Student: The only histidine in bacterial gas vesicle protein K sits beside a helical surface that mixes oily and charged side chains. I have a nanobody design for that site.

The target is: MQRAARPPRWNADPEEVRRAVLKLVLTLVELIRQLLERQAIRRMEAGTLTDDETESVGLALMRLHETIQDLARDFDISPDELNLDLGPAGKLM

The starting nanobody is: QVQLQESGGGLVQAGGSLRLSCAASGSTFRFAWITWYRQAPGKQREWVATMTFTGTKYYASSVEGRFTLSRDNAKNTVYLQMNSLKPEDTAVYYCNLARGSNAYWGQGTQVTVSS

Structure prediction before any mutation:
């Protein structure tokens, strides 16, 4: 019985699962930040933002970027691990 | 106090090139959102290009492929390289810097493209 130990589970290490979940969440937040940035650029090109709105959007995106960097640092996740390439997939969204 | 100075404008024949500069004093372009606008007489100001605080670059569809942003952090200067210029690119070009809760504008530099 003991010699037939359970096969290793793909996610049996709780700390490894926790880190993977944290990385996934931060990656999704970074994706959302990049999509908001692209939307802001589209609105700037269309001329649909006032000067006050443009300043507010720029500030919000900067603060979101700083928050993501702070959270990654707090969990010892390199910023490079969060770098998403939206390429053709980003354009399809 | 932050001050922006644009330079590099002038008269050029269609198909030619110019490089605009935007130099900042009193602040750095690091972690700044930098945008070029242009305005022709009697027209609304038009967005041209933006470099975000991460260095990602965006261009208006009318200039993409012809205009290129770059920066030199040591000189505190952003450049707009303008190639294959067309008469419709004729305008006063303005540099805008957004950092923190403040936005700053330069005085503008005239670009004139003759046919």
């Amino acid at each position: 019985m003991q010699r037939a130990a359970r096969p290793p589970r793909w996610n049996a290490d709780p700390e490894e699962v926790r880190r993977a979940v944290l990385k996934l969440v931060l990656t999704l937040v970074e994706l959302i930040r990049q999509l908001l940035e692209r939307q802001a650029i589209r609105r700037m090109e269309a001329g649909t933002l006032t000067d006050d709105e443009t300043e507010s959007v720029g500030l919000a995106l900067m603060r979101l970027h700083e928050t993501i960097q702070d959270l990654a640092r707090d969990f010892d996740i390199s910023p490079d691990e969060l770098n998403l390439d939206l390429g053709p997939a980003g354009k399809l969204m | 106090q932050v001050q922006l100075q644009e330079s590099g404008g002038g008269l050029v024949q269609a198909g030619g090139s110019l490089r605009l500069s935007c130099a900042a004093s009193g602040s750095t372009f690091r972690f700044a959102w930098i945008t070029w606008y242009r305005q022709a007489p009697g027209k609304q100001r038009e967005w041209v290009a933006t470099m975000t605080f991460t260095g990602t670059k965006y261009y208006a569809s009318s200039v993409e492929g012809r205009f290129t942003l770059s920066r030199d952090n040591a000189k505190n200067t952003v450049y707009l390289q303008m190639n294959s210029l067309k008469p419709e690119d004729t305008a006063v070009y303005y540099c805008n810097l957004a950092r923190g809760s403040n936005a700053y504008w330069g005085q503008g530099t005239q670009v004139t493209v003759s046919s």

How do they meet?

Tutor: Numbering runs sequentially along each chain, with no antibody scheme. The binder's CDR2 residues F53 and T54 rest against that histidine, H65. Its W33 touches the target's L61, and its framework W47 covers I41, M44 and E45. All these structures, and all judgments of whether binding rises, falls or holds, are computed rather than measured. Each variant's mutations are made on the best design so far, the template.

Student: Does F31G with G100F sacrifice binding strength?

Tutor: No, predicted strength is about preserved, and the template stays. In CDR1, position 31 only grazes the target's M62 with either residue. In CDR3, F100 now lies against M62, without evident benefit.

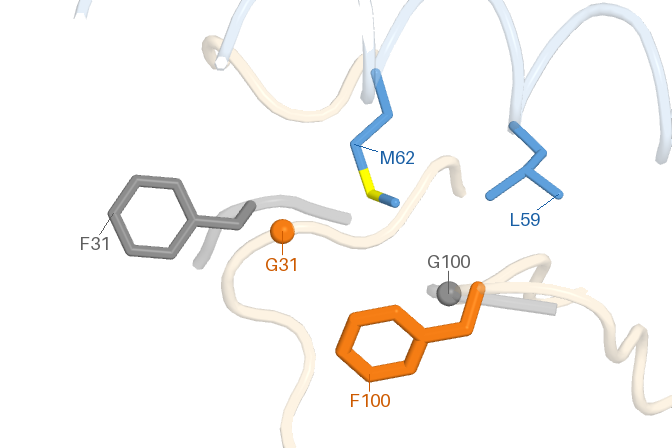
G100F and F31G near the target's L59 and M62, with old side chains gray, new ones orange and target residues blue. Only one of the repeated predictions is pictured each time, with dashes for its possible hydrogen bonds; a bond that most other predictions lack is treated as absent in the text.

Student: What is your estimate for T50N, T52K and G100T?

Tutor: They weaken binding greatly, by this estimate. The template's CDR2 threonines, T50 and T52, touch the target's I41 and E37. Asparagine may suit oily I41 poorly, and lysine may be too long, but the variant has no reliable placement to check.

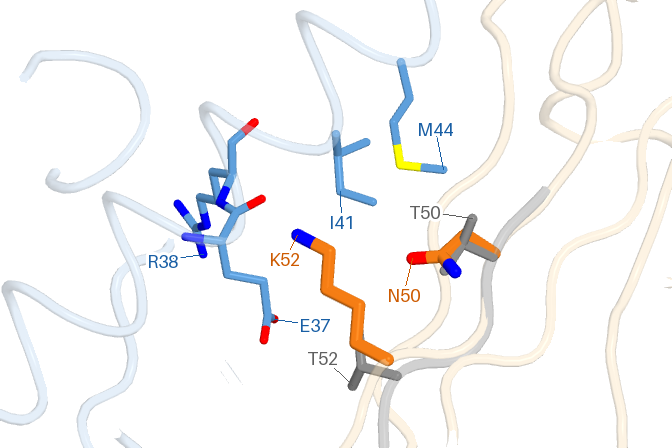
T52K and T50N, laid onto the template's pose, with the target's E37, R38, I41 and M44.

Student: Rate Y58G with G100K.

Tutor: Most likely harmful. The binder's Y58, in CDR2, hydrogen-bonds to the target's E37 and lies against R38 and I41. Glycine removes that whole side chain, a plausible cost, though K100 may contribute and the binding geometry becomes uncertain.

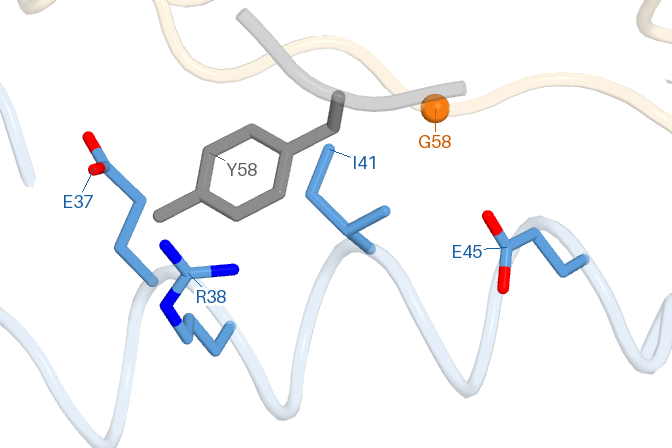
Y58G with the target's E37, R38, I41 and E45.

Student: Do T35D, T54W and S101W cost strength?

Tutor: Yes, the predicted loss is large, and no dependable pose emerges. The binder's T35 sits near the target's M44, an unwelcoming place for a charge. Tryptophans might also crowd the spots where its T54 meets H65 and its S101 brushes L59.

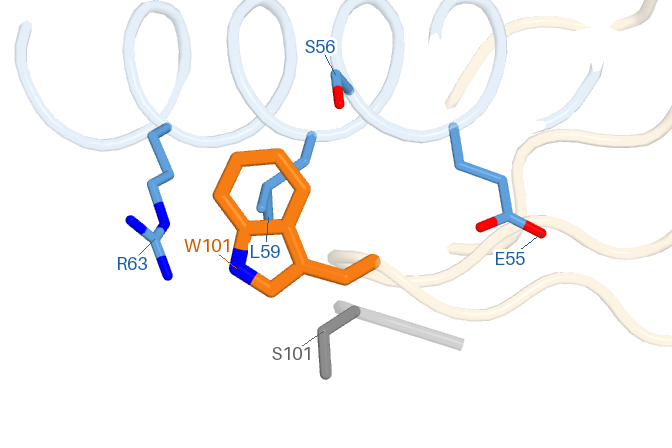
S101W, laid onto the template's pose, with the target's E55, S56, L59 and R63.

Student: Would Y58D, G100R and S101R strengthen, weaken or preserve binding?

Tutor: Weaken it greatly, by this estimate. Aspartate removes the binder's Y58 ring and could repel the target's E37, while two arginines arrive near oily L59. The model cannot place this variant confidently, so both explanations are guesses.

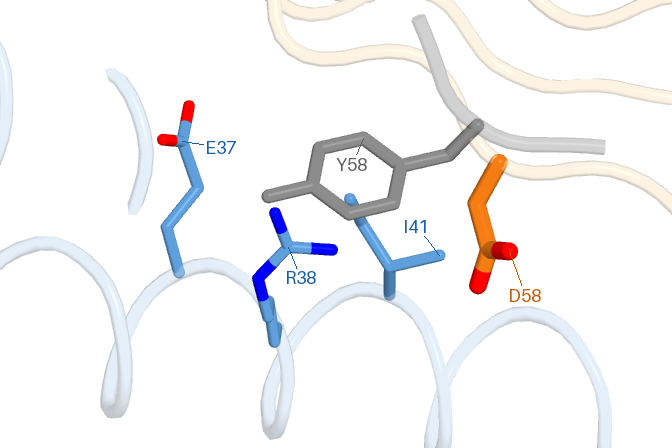
Y58D with the target's E37, R38 and I41.

Student: How do you rate A32G with W33F?

Tutor: Highly beneficial, most likely, and this becomes the template. In CDR1, W33 touched the target's L61, whereas F33 settles against M44, V57 and G58. Position 32 goes from no steady contact to a faint one. The binder's R30 gains contact with M62 and a salt bridge to E66, and its A98 meets E55. The smaller residues may let the loop sit closer, though neither earns the credit alone.

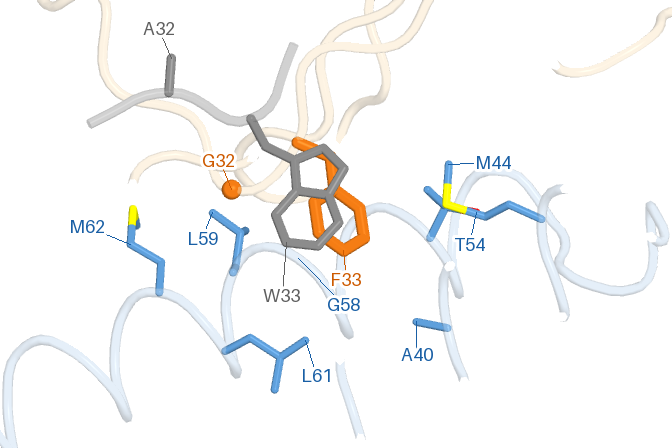
W33F and A32G with the target's A40, M44, T54, G58, L59, L61 and M62.

Student: Is strength sacrificed by F53D with R99G?

Tutor: No, predicted strength improves, and both are carried forward. F53 touched the target's M62, H65 and E66, while D53 keeps only M62. In CDR3, R99 hardly reached the target, but G99 hydrogen-bonds to E55 through its backbone, perhaps because glycine frees the loop. The binder's F33 also picks up L61, and its A98 shifts from E55 to the target's T54.

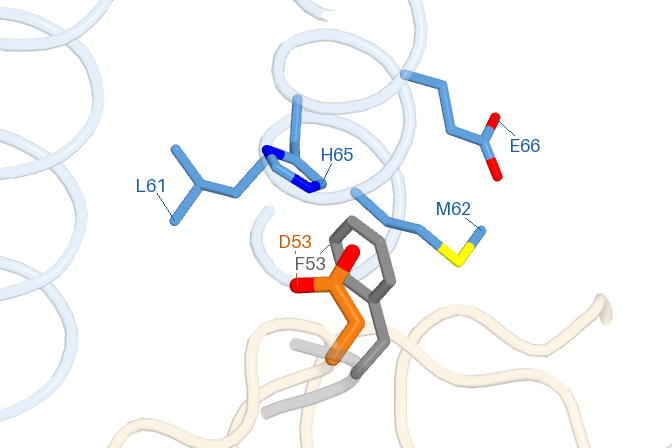
F53D with the target's L61, M62, H65 and E66.

Student: Your best estimate for F33Y with L97I?

Tutor: Weaker predicted binding. Y33 hydrogen-bonds to the target's E37 but leaves M44 and V57, and the binder's D53 ends up near the like-charged E37. Position 97 scarcely touches E55 either way. The hydroxyl may draw the ring off its hydrophobic seat.

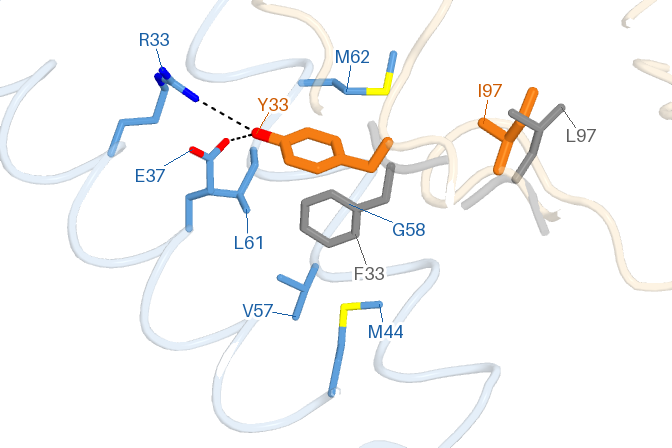
F33Y and L97I with the target's R33, E37, M44, V57, G58, L61 and M62.

Student: Rate T35Y, A98H and S101R.

Tutor: Harmful, most likely. Y35 keeps the target's M44 and adds its T54, while H98 trades that threonine for E55. The binder's F33 loses M44 and V57, possibly crowded out, and R101 comes near the target's R63, positive against positive.

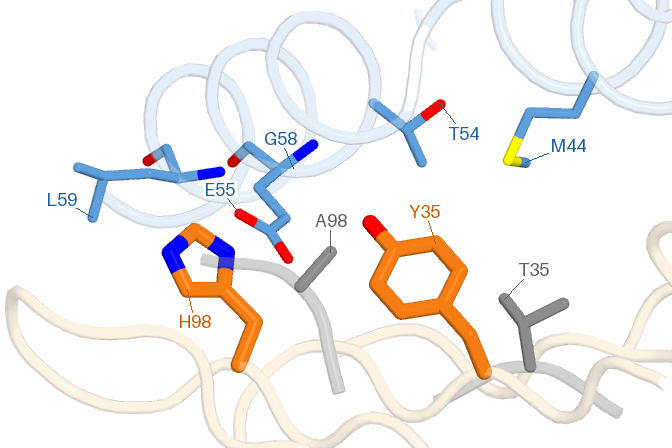
A98H and T35Y with the target's M44, T54, E55, G58 and L59.

Student: Does D53N with G100R give up strength?

Tutor: Yes, a great deal, in the prediction. N53 touches the target's M62 just as D53 did. R100, however, approaches the target's R63, and the binder's F33 loses V57. Repulsion is a reasonable suspect, though the lost charge at 53 could also matter.

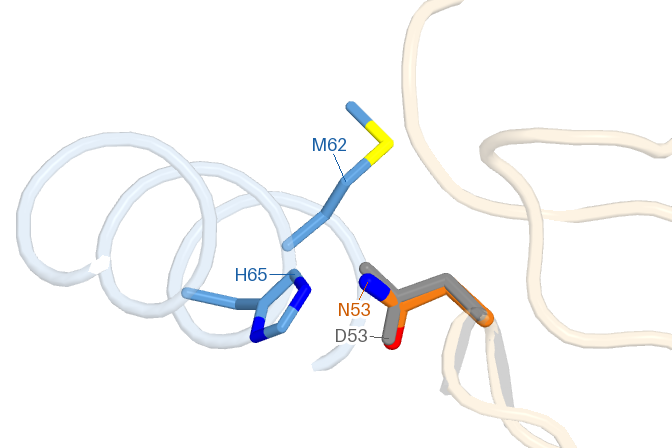
D53N with the target's M62 and H65.

Student: Which way would R30S with G99R move binding?

Tutor: Down, by this estimate. S30 gives up the salt bridge to the target's E66 and the contact with M62. R99 loses the backbone bond to E55, and the binder's F33 slips off V57. Either mutation could be responsible.

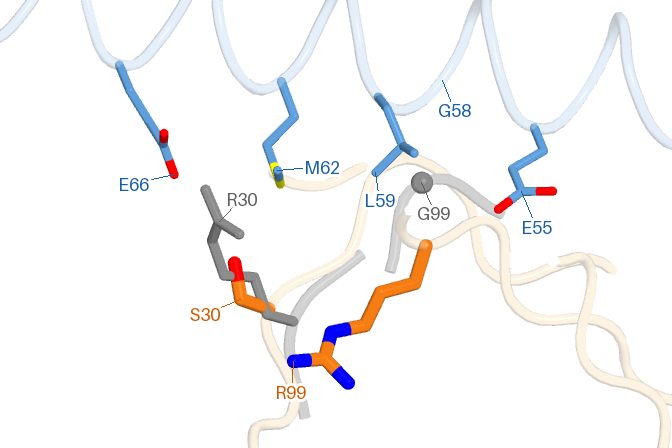
G99R and R30S with the target's E55, G58, L59, M62 and E66.

Student: How would you rate G32Y with G99L?

Tutor: Most likely harmful. G32 made only glancing contact, whereas Y32 hydrogen-bonds to the target's R33 and E37 and covers G58, L61 and M62. L99 keeps the backbone bond to E55. The binder's T35 and A98 lose their packing, but the contacts don't clearly explain the decline.

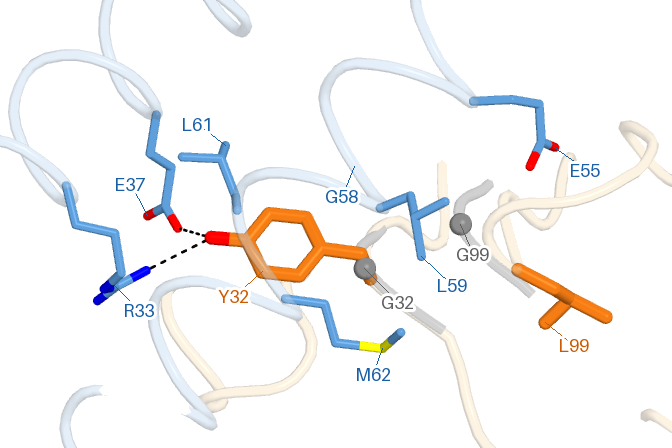
G32Y and G99L with the target's R33, E37, E55, G58, L59, L61 and M62.

Student: Do G32T, D53W and Y58W sacrifice strength?

Tutor: Yes, predicted strength falls. T32 bonds to the backbone of the target's G58, and W53 stays on M62. W58 keeps R38 and I41 but loses E37, lacking tyrosine's hydroxyl. The binder's F33 also leaves V57 and L61, so several losses may add up.

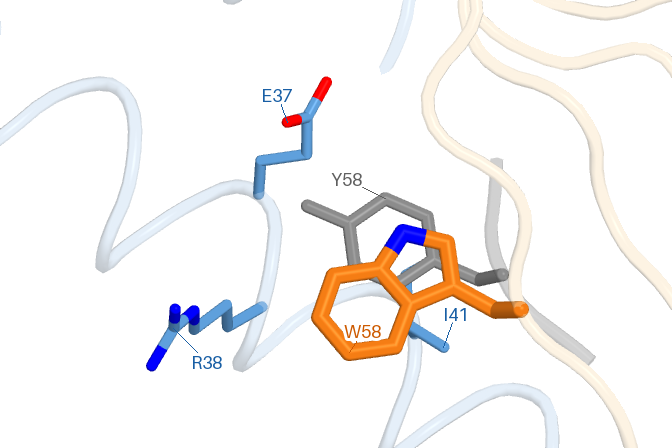
Y58W with the target's E37, R38 and I41.

Student: What do you estimate for T56K with Y58N?

Tutor: They weaken binding, by this estimate. In CDR2, K56 turns a faint contact with the target's E37 into a salt bridge, but N58 retains only I41, and the binder's D53 nears E37. The bridge apparently cannot make up for the missing tyrosine and that repulsion.

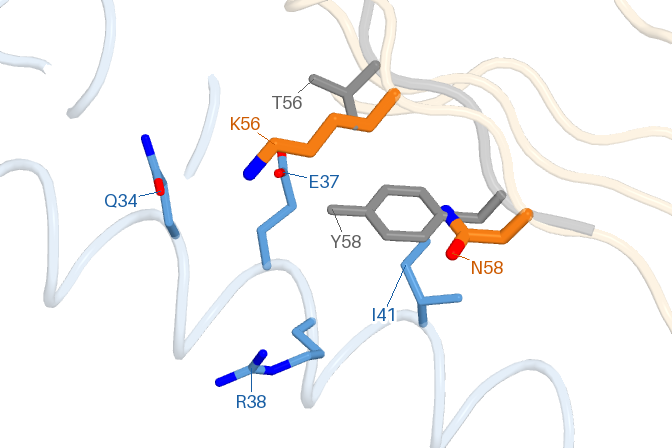
Y58N and T56K with the target's Q34, E37, R38 and I41.

Student: Rate T28I, R30S and G32Y.

Tutor: Beneficial, most likely, and all three enter the template. Position 28 has no steady contact either way, and S30 surrenders the bridge to the target's E66. Y32 again bonds to R33 and E37, its ring spanning G58, L61 and M62. The binder's D53 and S61 gain hydrogen bonds to H65 and E45. R30S and G32Y each appeared earlier in weaker variants that replaced G99, so keeping that glycine may matter, though I28 could help too.

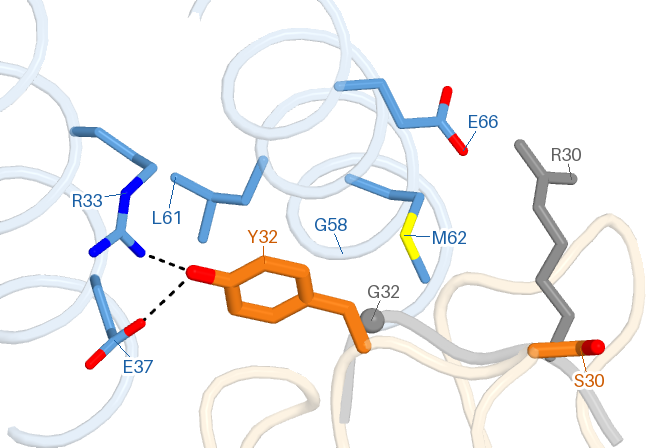
G32Y and R30S with the target's R33, E37, G58, L61, M62 and E66.

Student: Do F31M, F33N and G99A cost strength?

Tutor: Yes, the expected loss is large, with no trustworthy pose. The binder's F31 was marginal, but F33 covered the target's M44, T54, V57 and G58, which small, polar asparagine would probably do poorly. Alanine might also restrict the backbone where G99 bonds to E55.

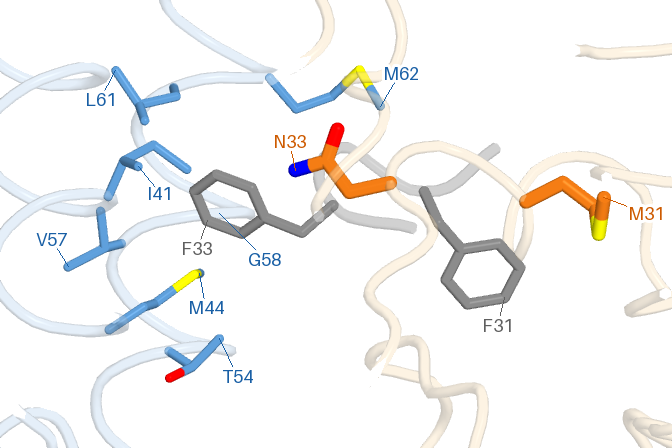
F33N and F31M, laid onto the template's pose, with the target's I41, M44, T54, V57, G58, L61 and M62.

Student: And your estimate for Y32A, D53F and G100Y?

Tutor: Binding weakens, by this estimate. A32 keeps the target's G58 and M62 but loses the bonds to R33 and E37. F53 packs against L61, M62 and H65 but cannot hydrogen-bond to the histidine, while Y100 preserves the backbone bond to E55. The extra packing seemingly doesn't repay the lost polar contacts.

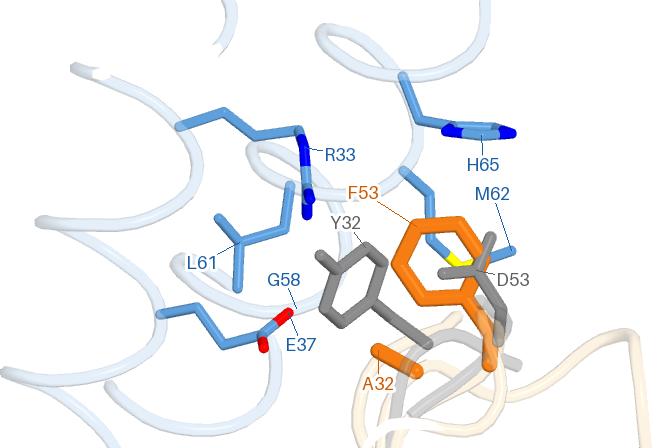
Y32A and D53F with the target's R33, E37, G58, L61, M62 and H65.

Student: Which design is best overall?

Tutor: The one carrying T28I, R30S, A32Y, W33F, F53D and R99G relative to the start. It is predicted to bind far better, with a confidently modelled interface.

Its sequence is: QVQLQESGGGLVQAGGSLRLSCAASGSIFSFYFITWYRQAPGKQREWVATMTDTGTKYYASSVEGRFTLSRDNAKNTVYLQMNSLKPEDTAVYYCNLAGGSNAYWGQGTQVTVSS

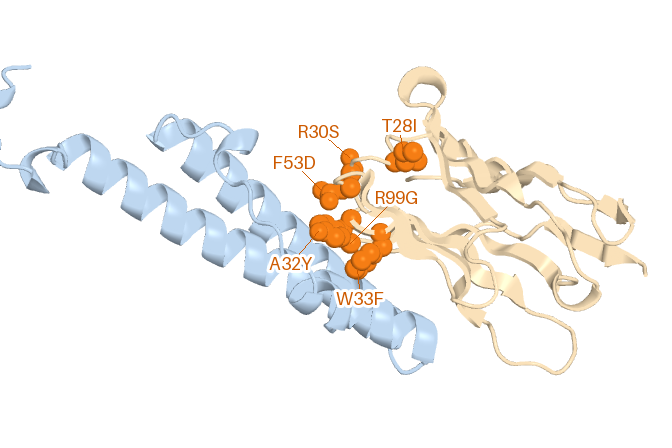
The final complex, target pale blue and binder pale orange, with side chains that differ from the start as orange spheres.

Student: So what does this target want from a binder?

Tutor: The predictions favor phenylalanine at binder position 33, on the target's hydrophobic M44 and V57, and tyrosines at 32 and 58, which combine ring packing with hydrogen bonds to E37. They favor glycine at 99, in a CDR3 stretch whose backbone bonds to E55, and aspartate at 53, beside H65. The binder's threonines at 50, 52 and 54 stay, as do framework W47 on I41 and M44, S61 bonding to E45, and R45 paired with D51.

They disfavor polar groups at 33, replacing the binder's Y58, side chains at 99, and arginine at 100 or 101, near the target's R63. Since the mutations always came in groups, each single preference remains an inference.